The target is the DUF669 domain-containing protein from unclassified Mammaliicoccus.

Target sequence: MTLFTTNYTDVQEGGSYSPLPTGEYEMIIAKVSEKATPNGKESMQFDLIVRNDLKAVKGLKNTNAQYADRHVFHDEWKRNMKDGSYRYEQNNFMYYLKAAGIPEGTAINSLEQLFQLLTNKPVRVYVKKETNVYKGEEQEQNKVAPWGFKASEYQQVNHQFKEKQEQAQPQAQNIQPAEEIDYGF

Starting binder: DLDRELAGMSPEEVERSYRRYLGDANPQALQYVDAIERYRAEGDEETARDVARQLFGVLSSSELEALIR

In silico complex, binder last:
């Protein structure tokens, strides 16, 4: 029985663990959930994963092909509003929902519905790499903004999550659409 | 050394060590720690390990040294 197979791609320092370079990435929204910090600040957290089903796409050579399966986390924080309420800025969610392909005029009746509408949707996201100083030390991190979300250019999703890769059914490649055959030369 | 010790930590050890020695001091890093906890709770140990590897990439040298305490 094999417990695991070694993979040293991400072990090397400086390159393998660094935040993503600035660029546009084809991503999937793996999870949307509410969180609260110990001091009571509340957010809706997006877990964005660089899609692994677009490695052959020429225009994604330096993004999806190189950084497949990497995560970017984004918090949409509740805000103290002028009327004294503590709630989300609704307009920011319009960017996420439009990017996820949710039709105009869709009524959102609950947070559970909102999570279901966004989860597992393909989106194209502008990801920035920023350097900041924290306690006298430089740190790099990835940041995204609501207006950096837009519709995916690759709506067919064949991304394989690591827990589910063994259950993926093989497909005959002789009928694959052109989106897999951008040969990047 | 530091790289070898970090590579030997399980996702559970990474989460436990971060919360014990670093606490809430770095909110950006907490995004990764909370995700590790969630993926482990869902039984997705492989993703939890991937997230832990990314956490190491956003921590300072002093924070990394604290993790292996």

The structures and the effects on binding described here are all computed, the effects being judged from how a structure prediction model rated each interface, and nothing has been measured.

## E45I

Would ordering the mutant E45I, at the start of the binder's helix 4, give me a better binder than the starting design?

Result: Yes, a better binder is predicted, and E45I becomes the incumbent. Glu45 has no steady contact with the target, and Ile45 only brushes target Gln165. Elsewhere, binder Arg53 now packs against target Gly15. The mutation swaps a charged side chain for a greasy one, but these contacts are too thin to explain the gain.

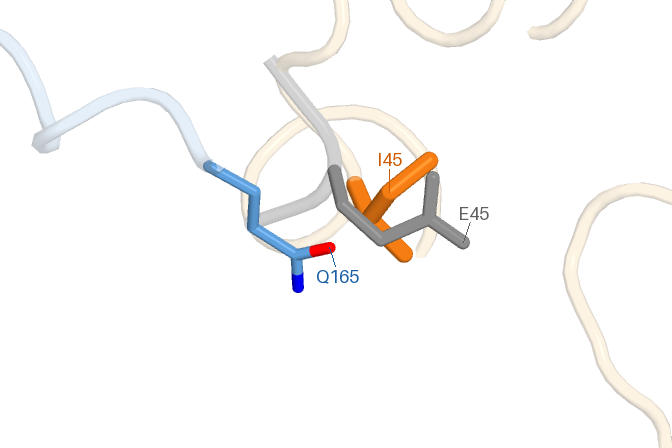
Close-up of E45I, with the old side chain in gray, the new one in orange and target residue Gln165 in blue. These views use one predicted model apiece and draw its polar contacts as dashes; some don't hold up in repeat predictions, and the text doesn't count them.

## I45M

Would I45M, a second mutation at the same position, likely compromise the hold of the binder on the target?

Result: Yes, the model expects it to compromise the hold, so Ile45 stays in the incumbent. Ile45 has only a glancing contact with target Gln165, and Met45 has no steady contact at all. Both side chains are hydrophobic, so greasiness alone is not what counts here. The longer, more flexible methionine may simply settle less well, though so small a change in contacts is weak evidence.

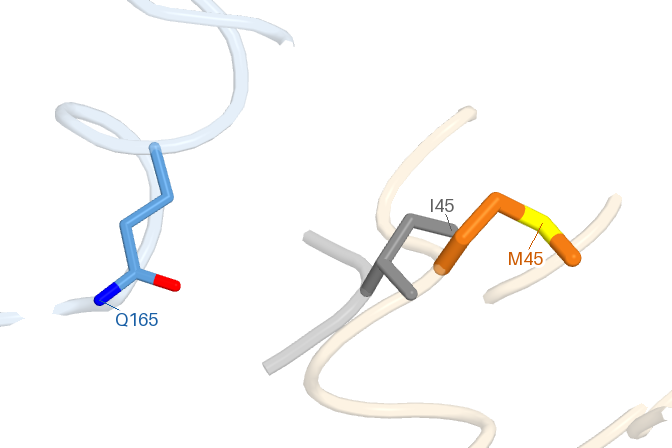
Close-up of I45M, with target residue Gln165.

## Q31R with D44M

Does pairing Q31R, in helix 3, with D44M, in the loop before helix 4, confer improved recognition of the target?

Result: Yes, recognition is predicted to improve, and both mutations join the incumbent. Gln31 packs on target Phe73 and hydrogen-bonds to target Asp75. Arg31 keeps the Phe73 contact, adds target Gln45, and forms a salt bridge with Asp75. At position 44, Asp packs on target Lys164, whereas Met packs on target Phe161 and Glu163. Nearby, the backbones of Ile45 and Glu46 gain hydrogen bonds to Glu163, and Thr47 packs on Phe161. A positive charge facing Asp75 and a hydrophobic side chain against Phe161 both make chemical sense, but the pair was tested together, so the gain can't be divided between them.

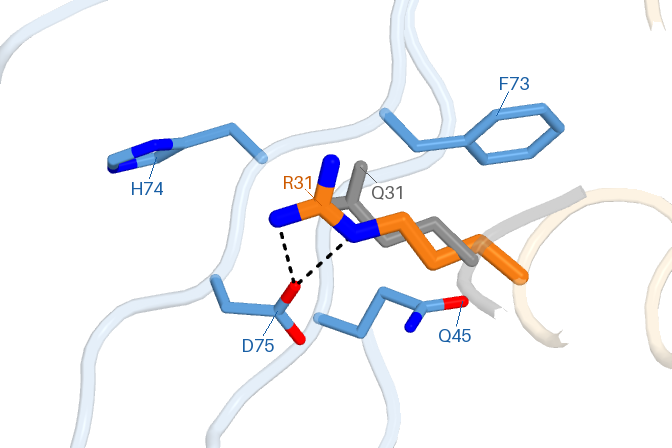
Close-up of Q31R, with target residues Gln45, Phe73, His74 and Asp75.

## S60P

Would ordering S60P, in the loop before helix 5, give me a better binder than the incumbent?

Result: No, a worse binder is predicted, and Ser60 stays. Ser60 packs on target Glu137 and hydrogen-bonds to it. Pro60 still packs there but loses the hydrogen bond, and binder Glu63 loses its contacts with target Tyr134 and Gln139. The likely reason is that proline's side chain has no polar group to offer Glu137.

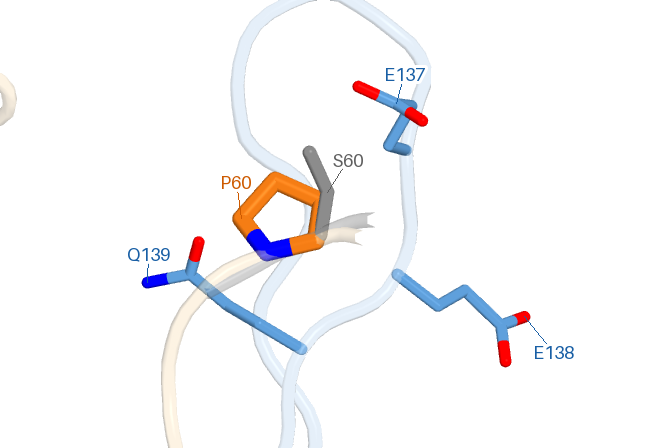
Close-up of S60P, with target residues Glu137, Glu138 and Gln139.

## D24I

Would D24I, in the loop before helix 3, likely compromise the hold of the binder on the target?

Result: Yes, the hold is predicted to weaken, and the incumbent keeps Asp24. Asp24 packs on target Pro38. Ile24 gives up that contact and is left with a hydrogen bond from its backbone to target Tyr134. The whole binder also shifts. Binder Arg53 loses its hydrogen bonds to target Tyr17, Asn26 comes off Tyr134, and binder Arg19 ends up near target Lys35, where two positive charges would be expected to repel. The losses reach well beyond position 24, so the shift probably matters as much as the new side chain.

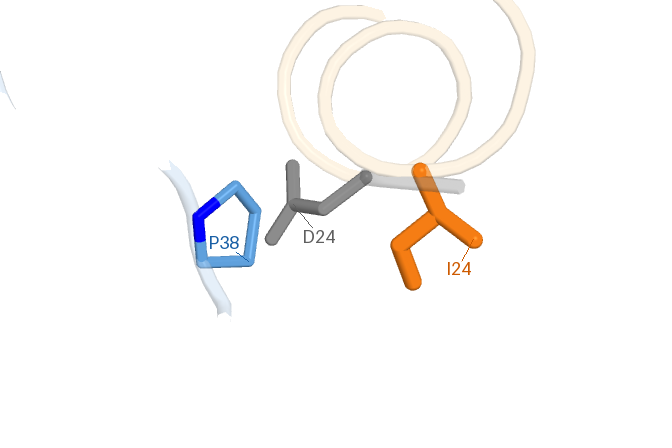
Close-up of D24I, with target residue Pro38.

## M44D with S60P

Does returning position 44 to aspartate with M44D, alongside S60P, confer improved recognition of the target?

Result: No, recognition is predicted to worsen, and the incumbent is unchanged. Met44 packs on target Phe161 and Glu163, while Asp44 has only weak contacts with Lys162, Glu163 and Lys164. The backbone hydrogen bonds from Ile45 and Glu46 to Glu163 disappear, and Arg31 comes away from Gln45. Pro60 again keeps its packing on Glu137 without the hydrogen bond. S60P is already predicted to be harmful alone, so the share due to M44D is uncertain, though an acidic side chain beside Glu163 is an unpromising match.

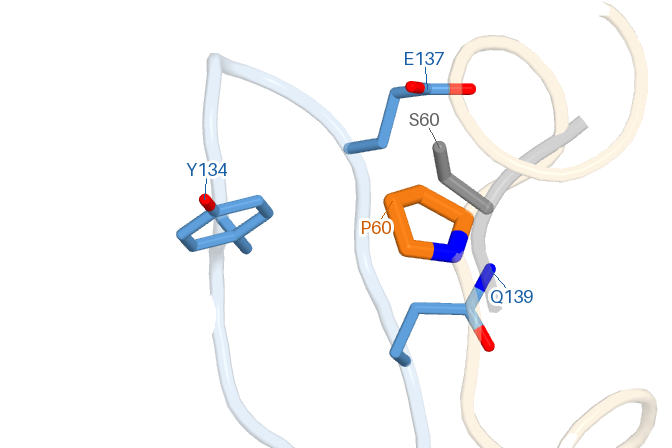
Close-up of S60P in this double mutant, with target residues Tyr134, Glu137 and Gln139.

## N26M with F56N

Would ordering N26M, in the loop before helix 3, together with F56N, in helix 4, give me a better binder than the incumbent?

Result: No, a far worse binder is predicted, and neither mutation is kept. Asn26 packs on target Tyr134, but Met26 only grazes Gln139. Phe56 packs on target Ser16, and the smaller, polar Asn56 scarcely reaches it. The binder shifts, losing Asp24's contact with Pro38, Thr47's with Phe161 and Ser60's hydrogen bond to Glu137. Losing the bulk of Phe56 is a plausible part of the damage, but the two mutations can't be separated.

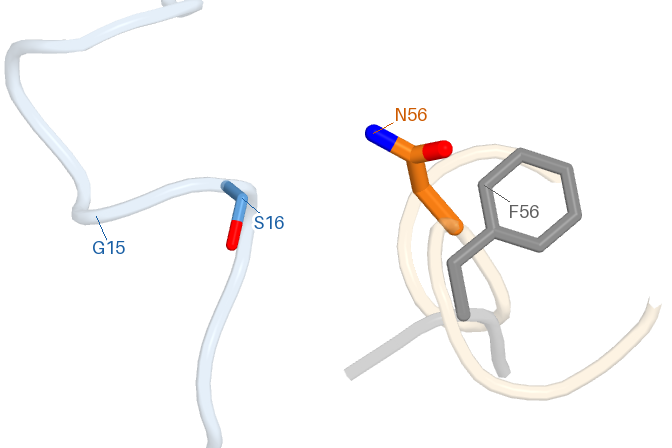
Close-up of F56N, with target residues Gly15 and Ser16.

## E46D

Would E46D, in helix 4, likely compromise the hold of the binder on the target?

Result: Unlikely; the hold is predicted to stay about the same, and the incumbent keeps Glu46. Both side chains pack on target Lys162, and the backbone hydrogen bond to Glu163 survives. Asp46 does sit near the like-charged Glu163, with no clear predicted cost. The mutation keeps the negative charge beside Lys162, which probably explains why so little changes.

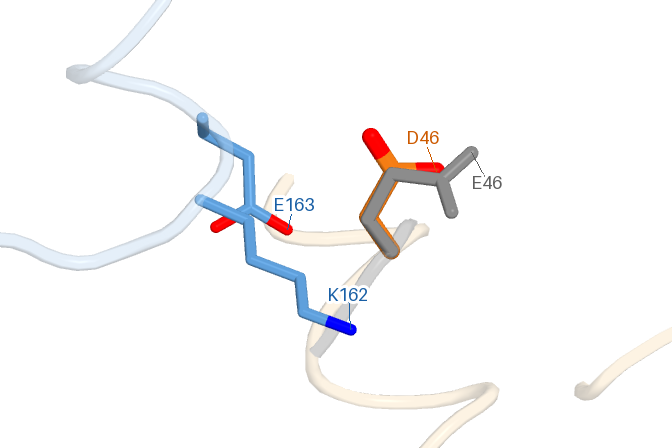
Close-up of E46D, with target residues Lys162 and Glu163.

## A25N with I45D

Does combining A25N, in the loop before helix 3, with I45D, in helix 4, confer improved recognition of the target?

Result: No, recognition is predicted to worsen, and the incumbent stands. Ala25 makes a backbone hydrogen bond to target Tyr134; Asn25 hydrogen-bonds to Lys135 instead. Asp45 keeps the backbone hydrogen bond to Glu163. The binder shifts, and some contacts are gained, including a salt bridge between binder Asp34 and target Lys35. Others go: Asp24 with Pro38, Asp50 with Lys162, and Phe56 with Ser16. New polar contacts evidently don't make up for the lost ones, and neither mutation can be singled out.

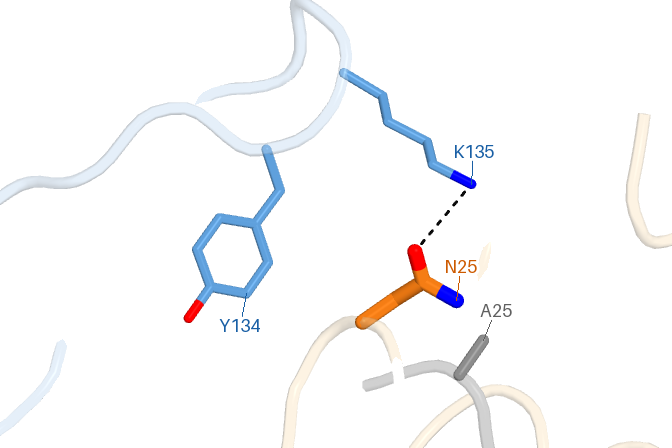
Close-up of A25N, with target residues Tyr134 and Lys135.

## Q28R with I45P

Would ordering Q28R, in helix 3, with I45P, in helix 4, give me a better binder than the incumbent?

Result: No, a far worse binder is predicted, and both mutations are dropped. Gln28 packs on target Gln141, while Arg28 moves to Tyr134. Pro45 packs on Glu163 but loses the backbone hydrogen bond made by Ile45. That loss fits proline's chemistry, since its backbone nitrogen has no hydrogen to give. The binder also shifts, and Asp24, Asn26 and Thr47 lose their packing on Pro38, Tyr134 and Phe161. How much each mutation contributes is unknown.

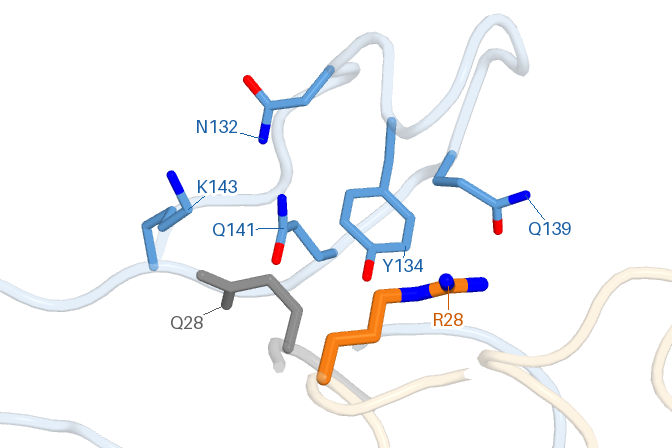
Close-up of Q28R, with target residues Asn132, Tyr134, Gln139, Gln141 and Lys143.

## V51L with G57Y

Would V51L and G57Y, both in helix 4, likely compromise the hold of the binder on the target?

Result: Yes, the hold is predicted to be far weaker, and the incumbent is unchanged. Leu51 packs on target His71 and Phe73 just as Val51 does. Gly57 makes a backbone hydrogen bond to target Ser16, which Tyr57 replaces with packing on Tyr17 and Arg70. The binder shifts, and Asp24, Asn26 and Arg31 lose contacts with Pro38, Tyr134 and Gln45. A bulky side chain where glycine had none may force the shift, but the pairing leaves that unproven.

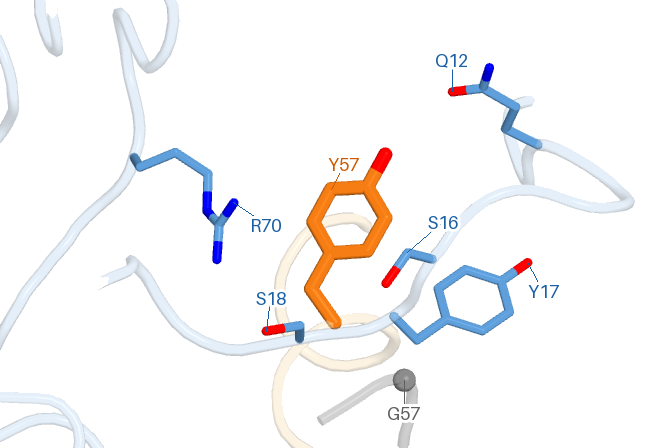
Close-up of G57Y, with the old binder laid onto the new pose and target residues Gln12, Ser16, Tyr17, Ser18 and Arg70.

## A7S with E46R

Does A7S, in helix 1, with E46R, in helix 4, confer improved recognition of the target?

Result: No, recognition is predicted to worsen, and Ala7 and Glu46 remain. Position 7 lies only lightly against target Gly14 and Gly15 with either residue. Arg46 keeps both the packing on Lys162 and the backbone hydrogen bond to Glu163, so the contact list hardly changes. Charge offers a likely reason: arginine puts a positive group against the positive Lys162, where glutamate is complementary.

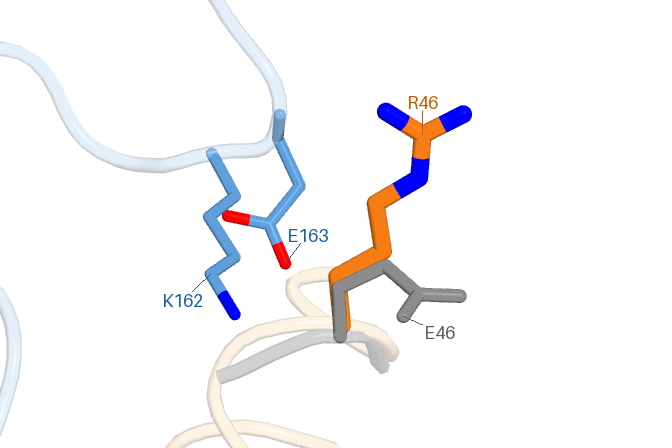
Close-up of E46R, with target residues Lys162 and Glu163.

## A35N with S60N

Would ordering A35N, in helix 3, with S60N, in the loop before helix 5, give me a better binder than the incumbent?

Result: No, a worse binder is predicted, and the incumbent holds. Asn35 keeps Ala35's packing on target Phe73 and adds a hydrogen bond to Gln45. Asn60 keeps both of Ser60's contacts with Glu137. Yet the binder shifts, and Arg53, Gln54 and Phe56 lose contacts with Tyr17 and Ser16. The local contacts don't explain the result; the losses lie elsewhere, and either mutation could be responsible.

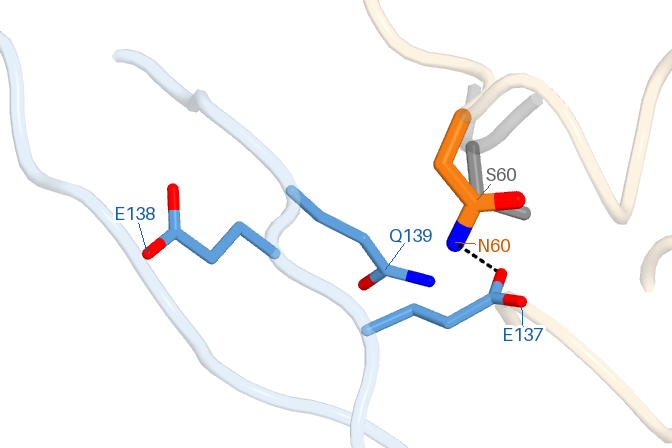
Close-up of S60N, with target residues Glu137, Glu138 and Gln139.

## M44R with V58K

Would M44R, in the loop before helix 4, with V58K, in helix 4, likely compromise the hold of the binder on the target?

Result: Yes, the hold is predicted to be far weaker, and both mutations are rejected. Met44 packs on target Phe161 and Glu163, and Val58 makes a backbone hydrogen bond to Gln139. Neither replacement can be placed reliably against the target, so there are no new contacts to interpret and the cause stays open.

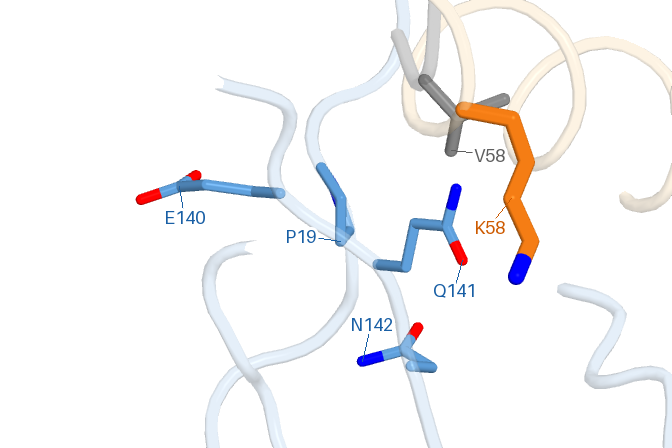
Close-up of V58K, with the mutant laid onto the earlier design's pose and target residues Pro19, Glu140, Gln141 and Asn142.

## R38F with S61M

Does R38F, in helix 3, with S61M, in helix 5, confer improved recognition of the target?

Result: No, recognition is predicted to be far worse, and the incumbent keeps Arg38 and Ser61. Arg38 packs on target Lys31 and forms a salt bridge with Asp47. Phe38 keeps only the packing, as it has no charge to pair with Asp47. Ser61 has just a faint contact with Glu137, and Met61 has none that lasts. The binder shifts too, costing contacts with Pro38, Phe161 and Phe73. The lost salt bridge is a reasonable suspect, not an isolated cause.

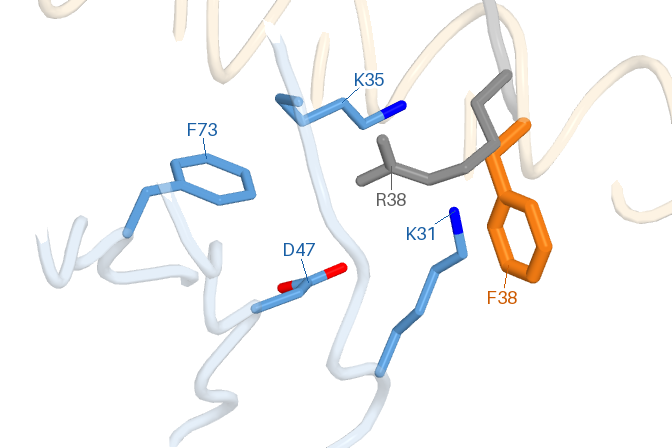
Close-up of R38F, with target residues Lys31, Lys35, Asp47 and Phe73.

## The final incumbent

Which design is best overall?

Result: The one carrying Q31R, D44M and E45I, predicted to bind far better than the starting design.

Final binder: DLDRELAGMSPEEVERSYRRYLGDANPQALRYVDAIERYRAEGMIETARDVARQLFGVLSSSELEALIR

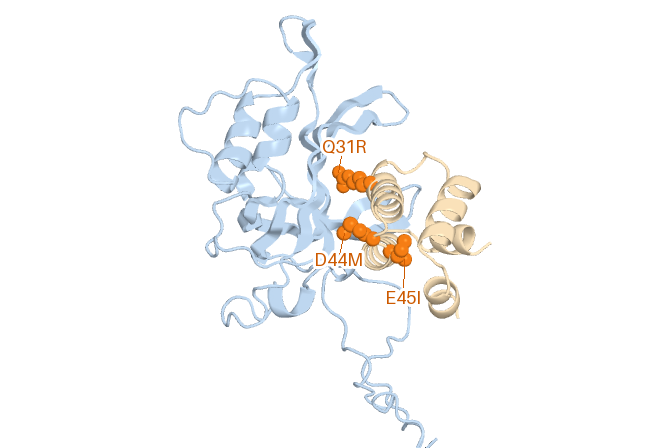
The whole final complex, with the target in pale blue, the binder in pale orange and the side chains that differ from the start as orange spheres.

## What this target wants

What do the predictions favor in a binder for this target?

Result: They favor charge matched to the target in helix 3. Arg31 faces Asp75 and Arg38 faces Asp47, while Tyr32, Ala35 and Val51 cover Phe73. Around position 44 they favor a hydrophobic side chain against Phe161, though methionine's benefit was never isolated. At position 45 isoleucine is the best residue tried: glutamate and methionine each compare poorly with it directly, while aspartate and proline failed only in company.

Position 46 suits an acidic side chain beside Lys162; aspartate does about as well as glutamate, and arginine, tested with A7S, does worse. Ser60 is best left alone: proline is harmful by itself, and asparagine came with a second mutation. Asp24 should also stay, since isoleucine there costs the contact with Pro38.

More tentatively, keep Phe56 against Ser16 and glycine at 57, and be wary of any mutation that shifts the whole binder. In these predictions, a new contact seldom repays the loss of several old ones.